Mutations in a nanobody directed at cytochrome c oxidase subunit III

The target was subunit III of a cbb3-type cytochrome c oxidase from Pseudomonadota.

Target sequence: MPIRSTSLFAVLAMCFASFPTLAADPSVDVEEGREIFTKKAEPACTVCHTLADADASGAIGPNLNDLKPSADRVAAAVKSGIGVMPAFADSLTADEIATVSAYVAEVAGKE

Starting nanobody, numbered sequentially along the chain: QVQLQESGGGLVQPGGSLRLSCAASGTSSILLLMGWYRQAPGKERELVASIRSSGRTKYAESVEGRFTISRDNVKNTLYLQMNSLKPEDTAMYYCRDYLRDSWGQGTQVTVSS

The predicted pose of the binder on its target:
Amino acid sequence: MPIRSTSLFAVLAMCFASFPTLAADPSVDVEEGREIFTKKAEPACTVCHTLADADASGAIGPNLNDLKPSADRVAAAVKSGIGVMPAFADSLTADEIATVSAYVAEVAGKE
Amino acid sequence: QVQLQESGGGLVQPGGSLRLSCAASGTSSILLLMGWYRQAPGKERELVASIRSSGRTKYAESVEGRFTISRDNVKNTLYLQMNSLKPEDTAMYYCRDYLRDSWGQGTQVTVSS
Repeated sequence: MPIRSTSLFAVLAMCFASFPTLAADPSVDVEEGREIFTKKAEPACTVCHTLADADASGAIGPNLNDLKPSADRVAAAVKSGIGVMPAFADSLTADEIATVSAYVAEVAGKE
Repeated sequence: QVQLQESGGGLVQPGGSLRLSCAASGTSSILLLMGWYRQAPGKERELVASIRSSGRTKYAESVEGRFTISRDNVKNTLYLQMNSLKPEDTAMYYCRDYLRDSWGQGTQVTVSS
């Protein structure tokens, strides 16, 4: 009785996609952004917002880890305010607004 | 809506130089954070250099000392001076307004002997 049972190619189906852990975009100064988020801004962003990278757990405003806002949306809100969130254009420089906005967009929702 | 237009790419021999330009239009506001990115065939797009409206810069390690990013805030124009070019610098080069996530169409740089 010939069994032409071929062959299990034991295909080692190794999808080792090494996950390239993309380093944060180097154009984003995470340390400076965190400093603005936690200390420089007045009131501090941490009072109202949750953001894991900053150890922020404020619940008055949106949880930024969930919202994952674009940098442009962060910049608009920081500059002009929205709802109960105050405007910061008079207290943060254009560089600081850009820095904190890029920071939030970069770190929000990342583990 | 910001429009970005790159120019200055081309074919150059190893050790040569090119100067890229990126003209921004569609806004009267100064763009707060701009950068040059590149994508080589089969690779992910990567940051080359970035510059803030203040003039503060960052560079990828692979280009530091060879490339210089600069900007003209009056014209809303971004520049990349590329010196000591290597075959590894061959890529499509893109200009970006980081906050709006707006990209130009790219300019090809080819470094070949």

All structures and binding outcomes described here were predicted by computation, and none was measured in an assay.

1. The first variant carried S54M in the binder's CDR2, where Ser54 had hydrogen-bonded to target Asp95. Binding probably deteriorated sharply, and the starting design remained the reference. The variant could not be placed reliably on the target. Methionine lacks serine's hydroxyl and takes up more room, and either difference may have mattered in these surroundings.

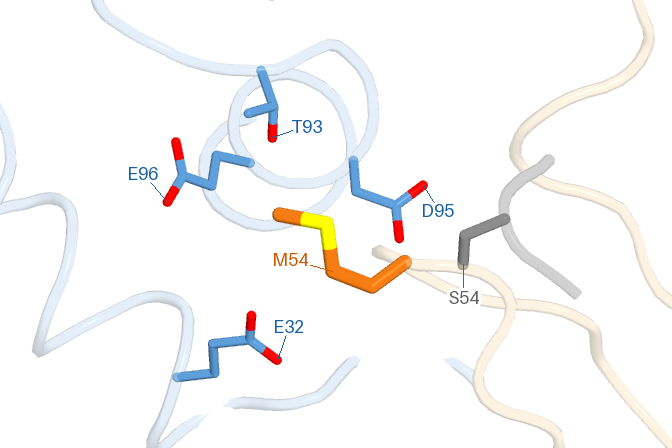
S54M is laid onto the earlier design's pose, with the old side chain in gray, the new one in orange, and target Glu32, Thr93, Asp95 and Glu96 in blue. In every panel, a dashed line is a polar contact in that particular model; the text goes by what most predictions agree on, which may be fewer bonds.

2. S50T and K58F in CDR2 were combined with R100L in CDR3. Ser50 had rested against target Ser27, Lys58 had grazed target Pro26, Ser27 and Asp29, and Arg100 had just reached target Asp72. Predicted affinity went down steeply, and the set was dropped. No dependable binding mode emerged. Removing positive charges near an acidic surface was a plausible cause, although no single mutation could be blamed.

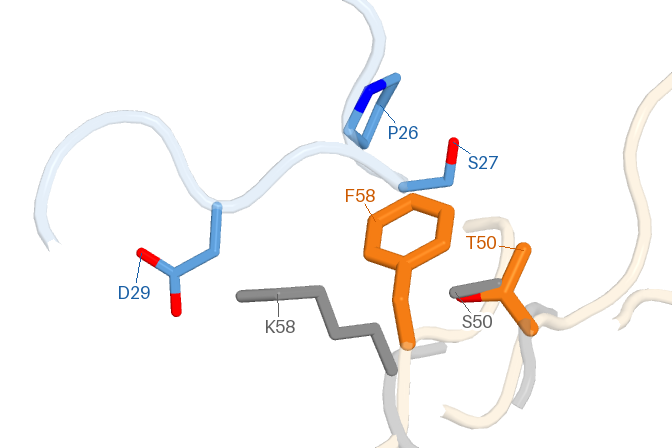
K58F and S50T are shown with target Pro26, Ser27 and Asp29.

3. Y98I replaced a CDR3 tyrosine that had lain against target Asp25, Val28, Ala71 and Ala102. Introduced into this binder, it was a predicted improvement for binding, and the variant became the reference. Ile98 only brushed target Ser27. Binder Leu99 gained contact with target Ala102, while binder Tyr37 stopped packing against target Asp25. A smaller hydrophobic residue may have let the loop settle better, but the contacts alone did not explain the gain.

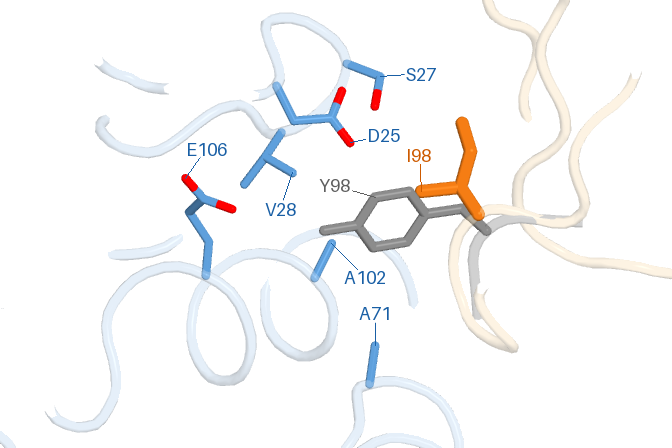
Y98I is shown with target Asp25, Ser27, Val28, Ala71 and Ala102.

4. S54M was made on the reference containing Ile98, where Ser54 still hydrogen-bonded to target Asp95. Once it was made, the modelled interaction was severely undermined, and serine was retained. Again there was no trustworthy pose, suggesting that methionine, introduced alone, could not make up for the serine's hydrogen bond.

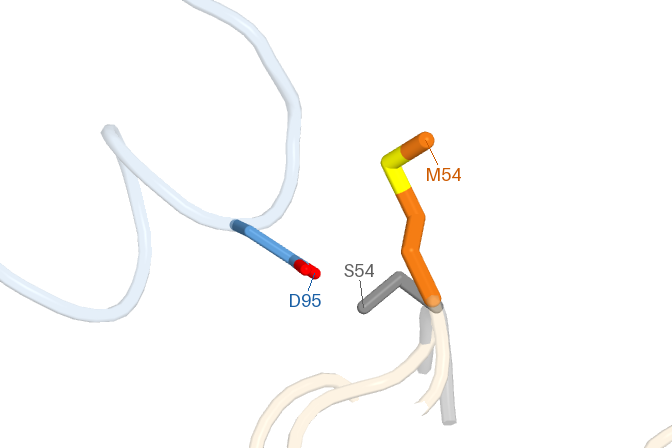
S54M is shown beside target Asp95.

5. R56L exchanged a CDR2 arginine that had formed a salt bridge with target Glu32. Binding was predicted to be about the same as for the reference, which kept its arginine. Leu56 made no lasting target contact. Binder Ser53 gained a hydrogen bond to target Asp95, and binder Tyr37 lost one to target Asp25. The salt bridge appeared dispensable, perhaps because binder Arg52 also paired with target Glu32.

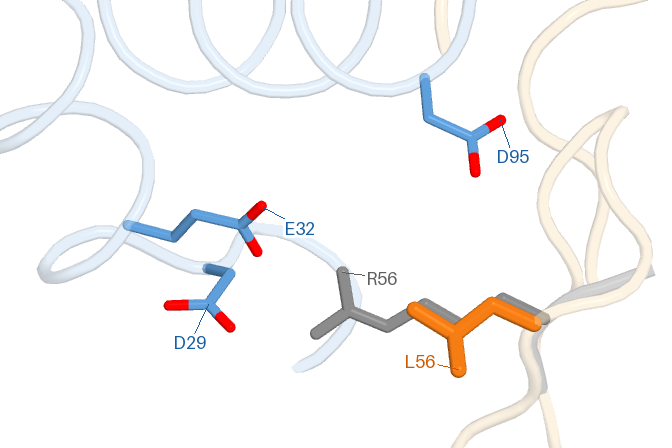
R56L is shown with target Asp29, Glu32 and Asp95.

6. L32Q, R52Y and R100H changed one position in each CDR. Leu32 had contacted target Ala98, and Arg100 target Asp72. Arg52 had paired with target Glu32, leaned on target Asp95 and hydrogen-bonded to target Thr99. The combination was computed to be binding-neutral and was not adopted. Gln32 only skimmed target Ala94 and Ala98, while His100 stayed against target Asp72. Tyr52 lost the salt bridge, kept the other interactions and added packing against target Ala98. Binder Lys58 traded a hydrogen bond to the backbone of target Pro26 for a salt bridge with target Asp29. Gains and losses may have cancelled.

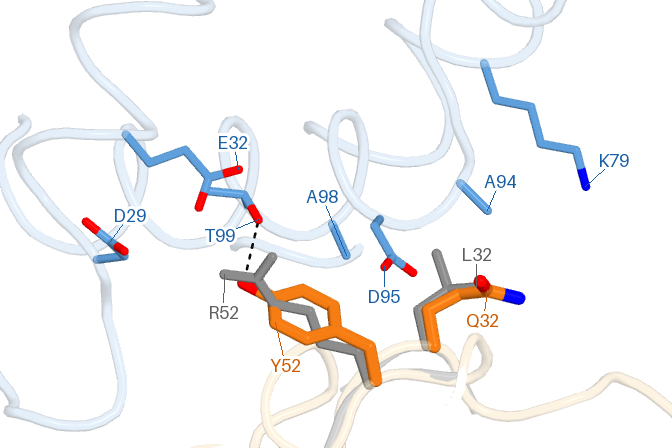
R52Y and L32Q are shown with target Glu32, Ala94, Asp95, Ala98 and Thr99.

7. R96L altered the CDR3 arginine that had made a salt bridge with target Asp25. For this variant, binding probably deteriorated greatly, so Arg96 was kept. The complex had no well-defined arrangement. Leucine cannot pair with a carboxylate, and the contrast with R56L suggested that this salt bridge mattered far more than the one from position 56.

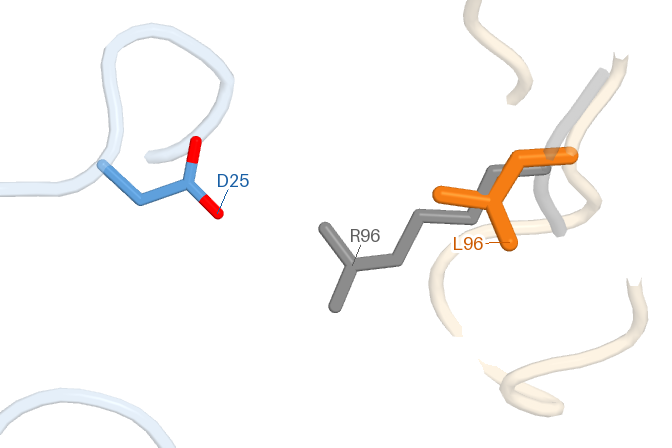
R96L is shown beside target Asp25.

8. L32V, S50F and L99P were made together. Leu32 had sat against target Ala98, and Ser50 had lightly touched target Ser27. Leu99 had nestled among target Ala71, Asp72, Ala98 and Ala102, with a backbone-to-backbone hydrogen bond to that aspartate. Predicted affinity fell far below that of the reference, which stood. The new contacts could not be assigned. Proline lacks a backbone NH and restricts loop shape, while phenylalanine adds considerable bulk, but their effects were not separated.

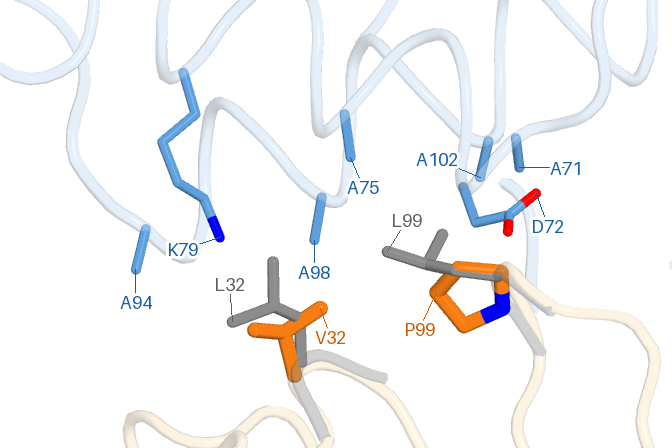
L99P and L32V are laid onto the earlier design's pose, near target Ala71, Asp72, Ala98 and Ala102.

9. I98Q replaced the CDR3 isoleucine that had made only glancing contact with target Ser27. In this binder it was a major predicted setback, and isoleucine stayed. No convincing pose was found. With so little direct contact to lose, the result suggested that a hydrophobic side chain here helped to shape CDR3 in a way that a polar amide could not.

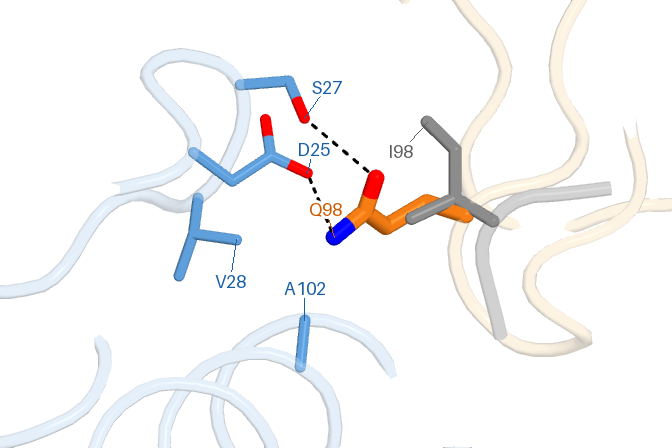
I98Q is shown with target Asp25, Ser27, Val28 and Ala102.

10. R56N put a short, neutral amide in place of the arginine paired with target Glu32. With this mutation, the computed interaction was weakened, and the reference was unchanged. Asn56 hydrogen-bonded to target Asp95 instead. Since leucine had been tolerated here, the missing salt bridge was an insufficient explanation. Asparagine may have disturbed the way CDR2 met that aspartate.

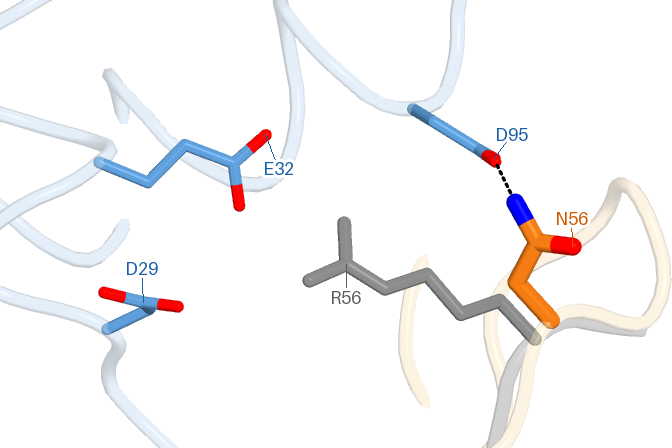
R56N is shown with target Asp29, Glu32 and Asp95.

11. L32M lengthened the CDR1 side chain that had rested on target Ala98. The variant was predicted to bind more loosely than the reference and was set aside. Met32 reached target Ala94 and Ile97 as well as Ala98, so wider contact did not account for the result. Holding a flexible methionine in place may have cost more than the added packing returned.

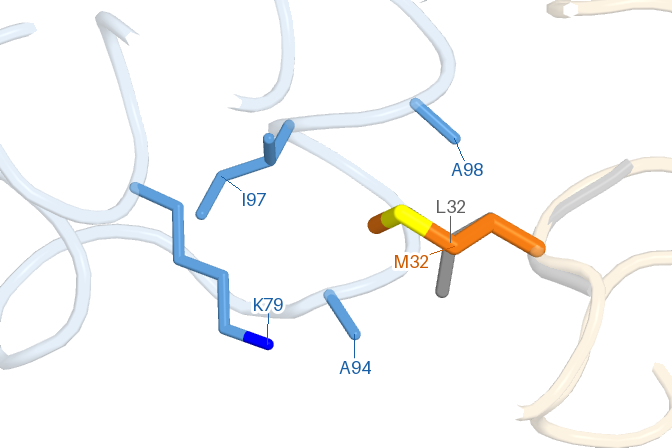
L32M is shown with target Lys79, Ala94, Ile97 and Ala98.

12. R52H, R56N and R100H each replaced an arginine. Arg52 and Arg56 had shared target Glu32 as a salt-bridge partner, Arg52 had also engaged target Asp95 and Thr99, and Arg100 had lain against target Asp72. Together they were a large predicted loss for binding and were discarded. The binder's position was left uncertain. R56N had already been unfavorable alone, and removing more positive charge near these acidic residues may have compounded it.

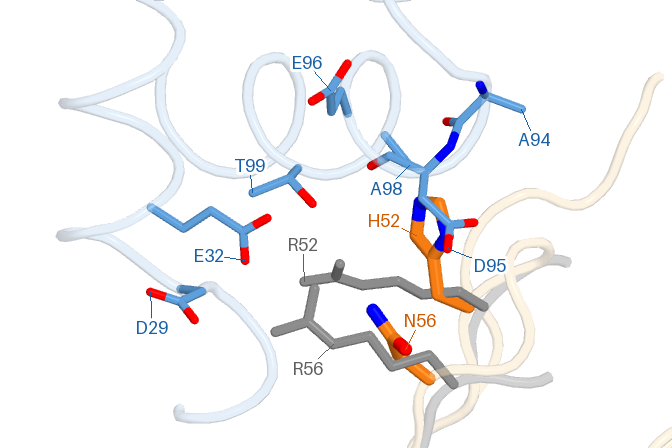
R52H and R56N are laid onto the earlier design's pose, near target Asp29, Glu32, Asp95 and Thr99.

13. K58Y changed the CDR2 lysine that had hydrogen-bonded to the backbone of target Pro26. Binding probably became much weaker, and lysine was retained. No reliable contacts could be read from the model. A rigid aromatic ring may have been unable to fit where the slender lysine reached a backbone carbonyl.

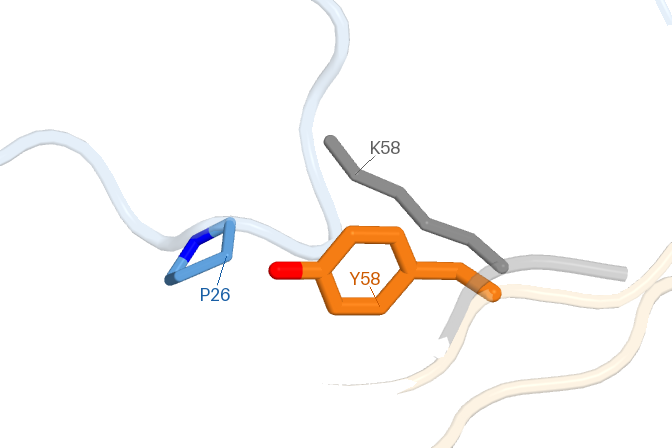
K58Y is shown beside target Pro26.

14. L32V, R52K and K58S were combined. On the target, Leu32 had touched Ala98, Arg52 had engaged Glu32, Asp95 and Thr99, and Lys58 had bonded to the Pro26 backbone. Predicted affinity went down, and none was carried forward. Val32 and Lys52 preserved their predecessors' contacts, whereas Ser58 had no steady partner. Binder Ser53 gained hydrogen bonds to target Asp95, and binder Ile98 settled against target Ser27. However, binder Tyr37 lost its hydrogen bond to target Asp25, and binder Leu99 its packing with target Ala71. These losses may have outweighed the gains.

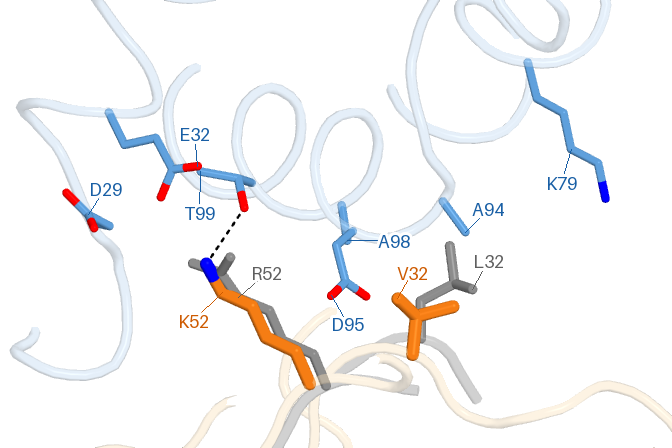
R52K and L32V are shown with target Glu32, Asp95, Ala98 and Thr99.

15. L33E replaced a CDR1 leucine that had been in marginal contact with target Ser27, Ala98 and Ala102. Introduced into the reference, it was a severe setback for predicted binding and was not kept. The binder adopted a different pose, with a backbone hydrogen bond linking Glu33 to target Asp72. A carboxylate was probably ill suited to an alanine-rich patch bordered by acidic residues.

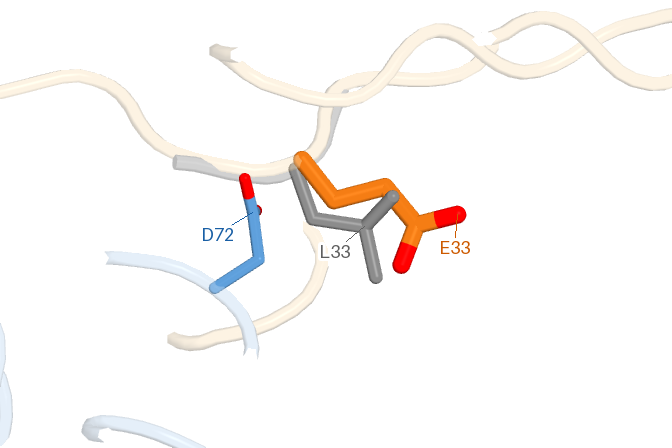
L33E is shown near target Asp72, with the old binder laid onto the new pose.

16. L99Y changed the CDR3 leucine that had fitted among target Ala71, Asp72, Ala98 and Ala102 and shared a main-chain hydrogen bond with the aspartate. Once it was made, the predicted interaction was badly undermined, and the reference stood. The variant had no clear placement on the target. Tyrosine was plausibly too long or too polar for this site between helices.

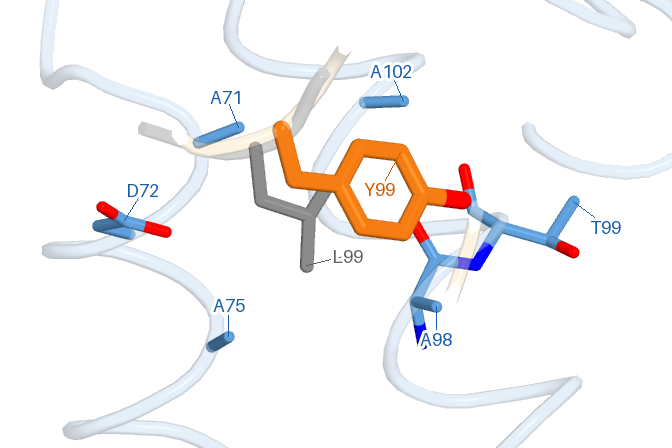
L99Y is shown with target Ala71, Asp72, Ala75, Ala98 and Ala102.

17. R52F, S54M and L99I were made together. On the target, Arg52 had engaged Glu32, Asp95 and Thr99, Ser54 had hydrogen-bonded to Asp95, and Leu99 had contacted Ala71, Asp72, Ala98 and Ala102. The variant was predicted to bind more tightly than the reference and replaced it. Phe52 gave up the salt bridge and hydrogen bond and lay against target Asp95 and Ala98. Met54 packed against target Ala94 and Asp95, with a backbone hydrogen bond to the latter. Ile99 kept leucine's contacts, including the main-chain bond, except that with target Ala102. S54M had twice been very unfavorable alone, so its effect evidently depended on the accompanying mutations. Phe52 and Met54 may have formed a joint nonpolar surface, but no mutation could be credited individually.

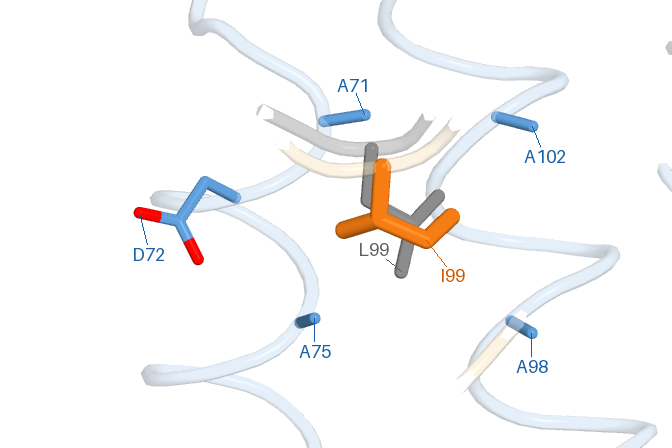
L99I is shown with target Ala71, Asp72, Ala75, Ala98 and Ala102.

The best design carried R52F, S54M, Y98I and L99I. It was predicted to bind far better than the starting nanobody, although confidence in its modelled interface was only moderate.

Final sequence: QVQLQESGGGLVQPGGSLRLSCAASGTSSILLLMGWYRQAPGKERELVASIFSMGRTKYAESVEGRFTISRDNVKNTLYLQMNSLKPEDTAMYYCRDIIRDSWGQGTQVTVSS

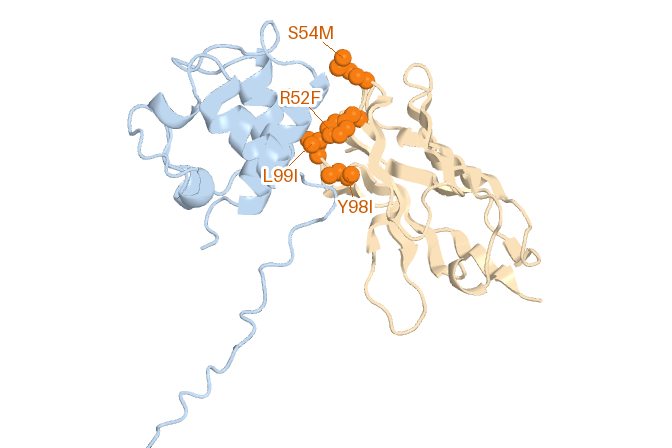
The whole final complex is shown with the target in pale blue, the binder in pale orange, and side chains that differ from the start as orange spheres.

Overall, the predictions favored nonpolar packing on the target's alanine-rich helices. Binder position 99 suited a branched aliphatic residue, leucine or isoleucine, against target Ala71 and Ala98, with its backbone bonded to target Asp72. Binder Leu32 also covered target Ala98, while Phe52 and Met54, introduced together with Ile99, covered the helix around target Asp95. Isoleucine was the preferred residue at binder position 98 despite making little contact.

Around this patch, the predictions favored keeping binder Arg96 paired with target Asp25 and binder Lys58 within reach of the target Pro26 backbone. The binder's framework residues Tyr37 and Leu47 met the same target loop but were never varied. Binder Arg56 could give up its salt bridge to target Glu32 when replaced by leucine, and binder Arg100, which lay against target Asp72, was never tested alone.

The binder changes to avoid were glutamate at 33, glutamine at 98, leucine at 96, tyrosine at 58 or 99, and methionine at 54 on its own. Asparagine at 56 and methionine at 32 were less severely disfavored. Both made new contacts, so added contact alone was a poor guide to predicted affinity.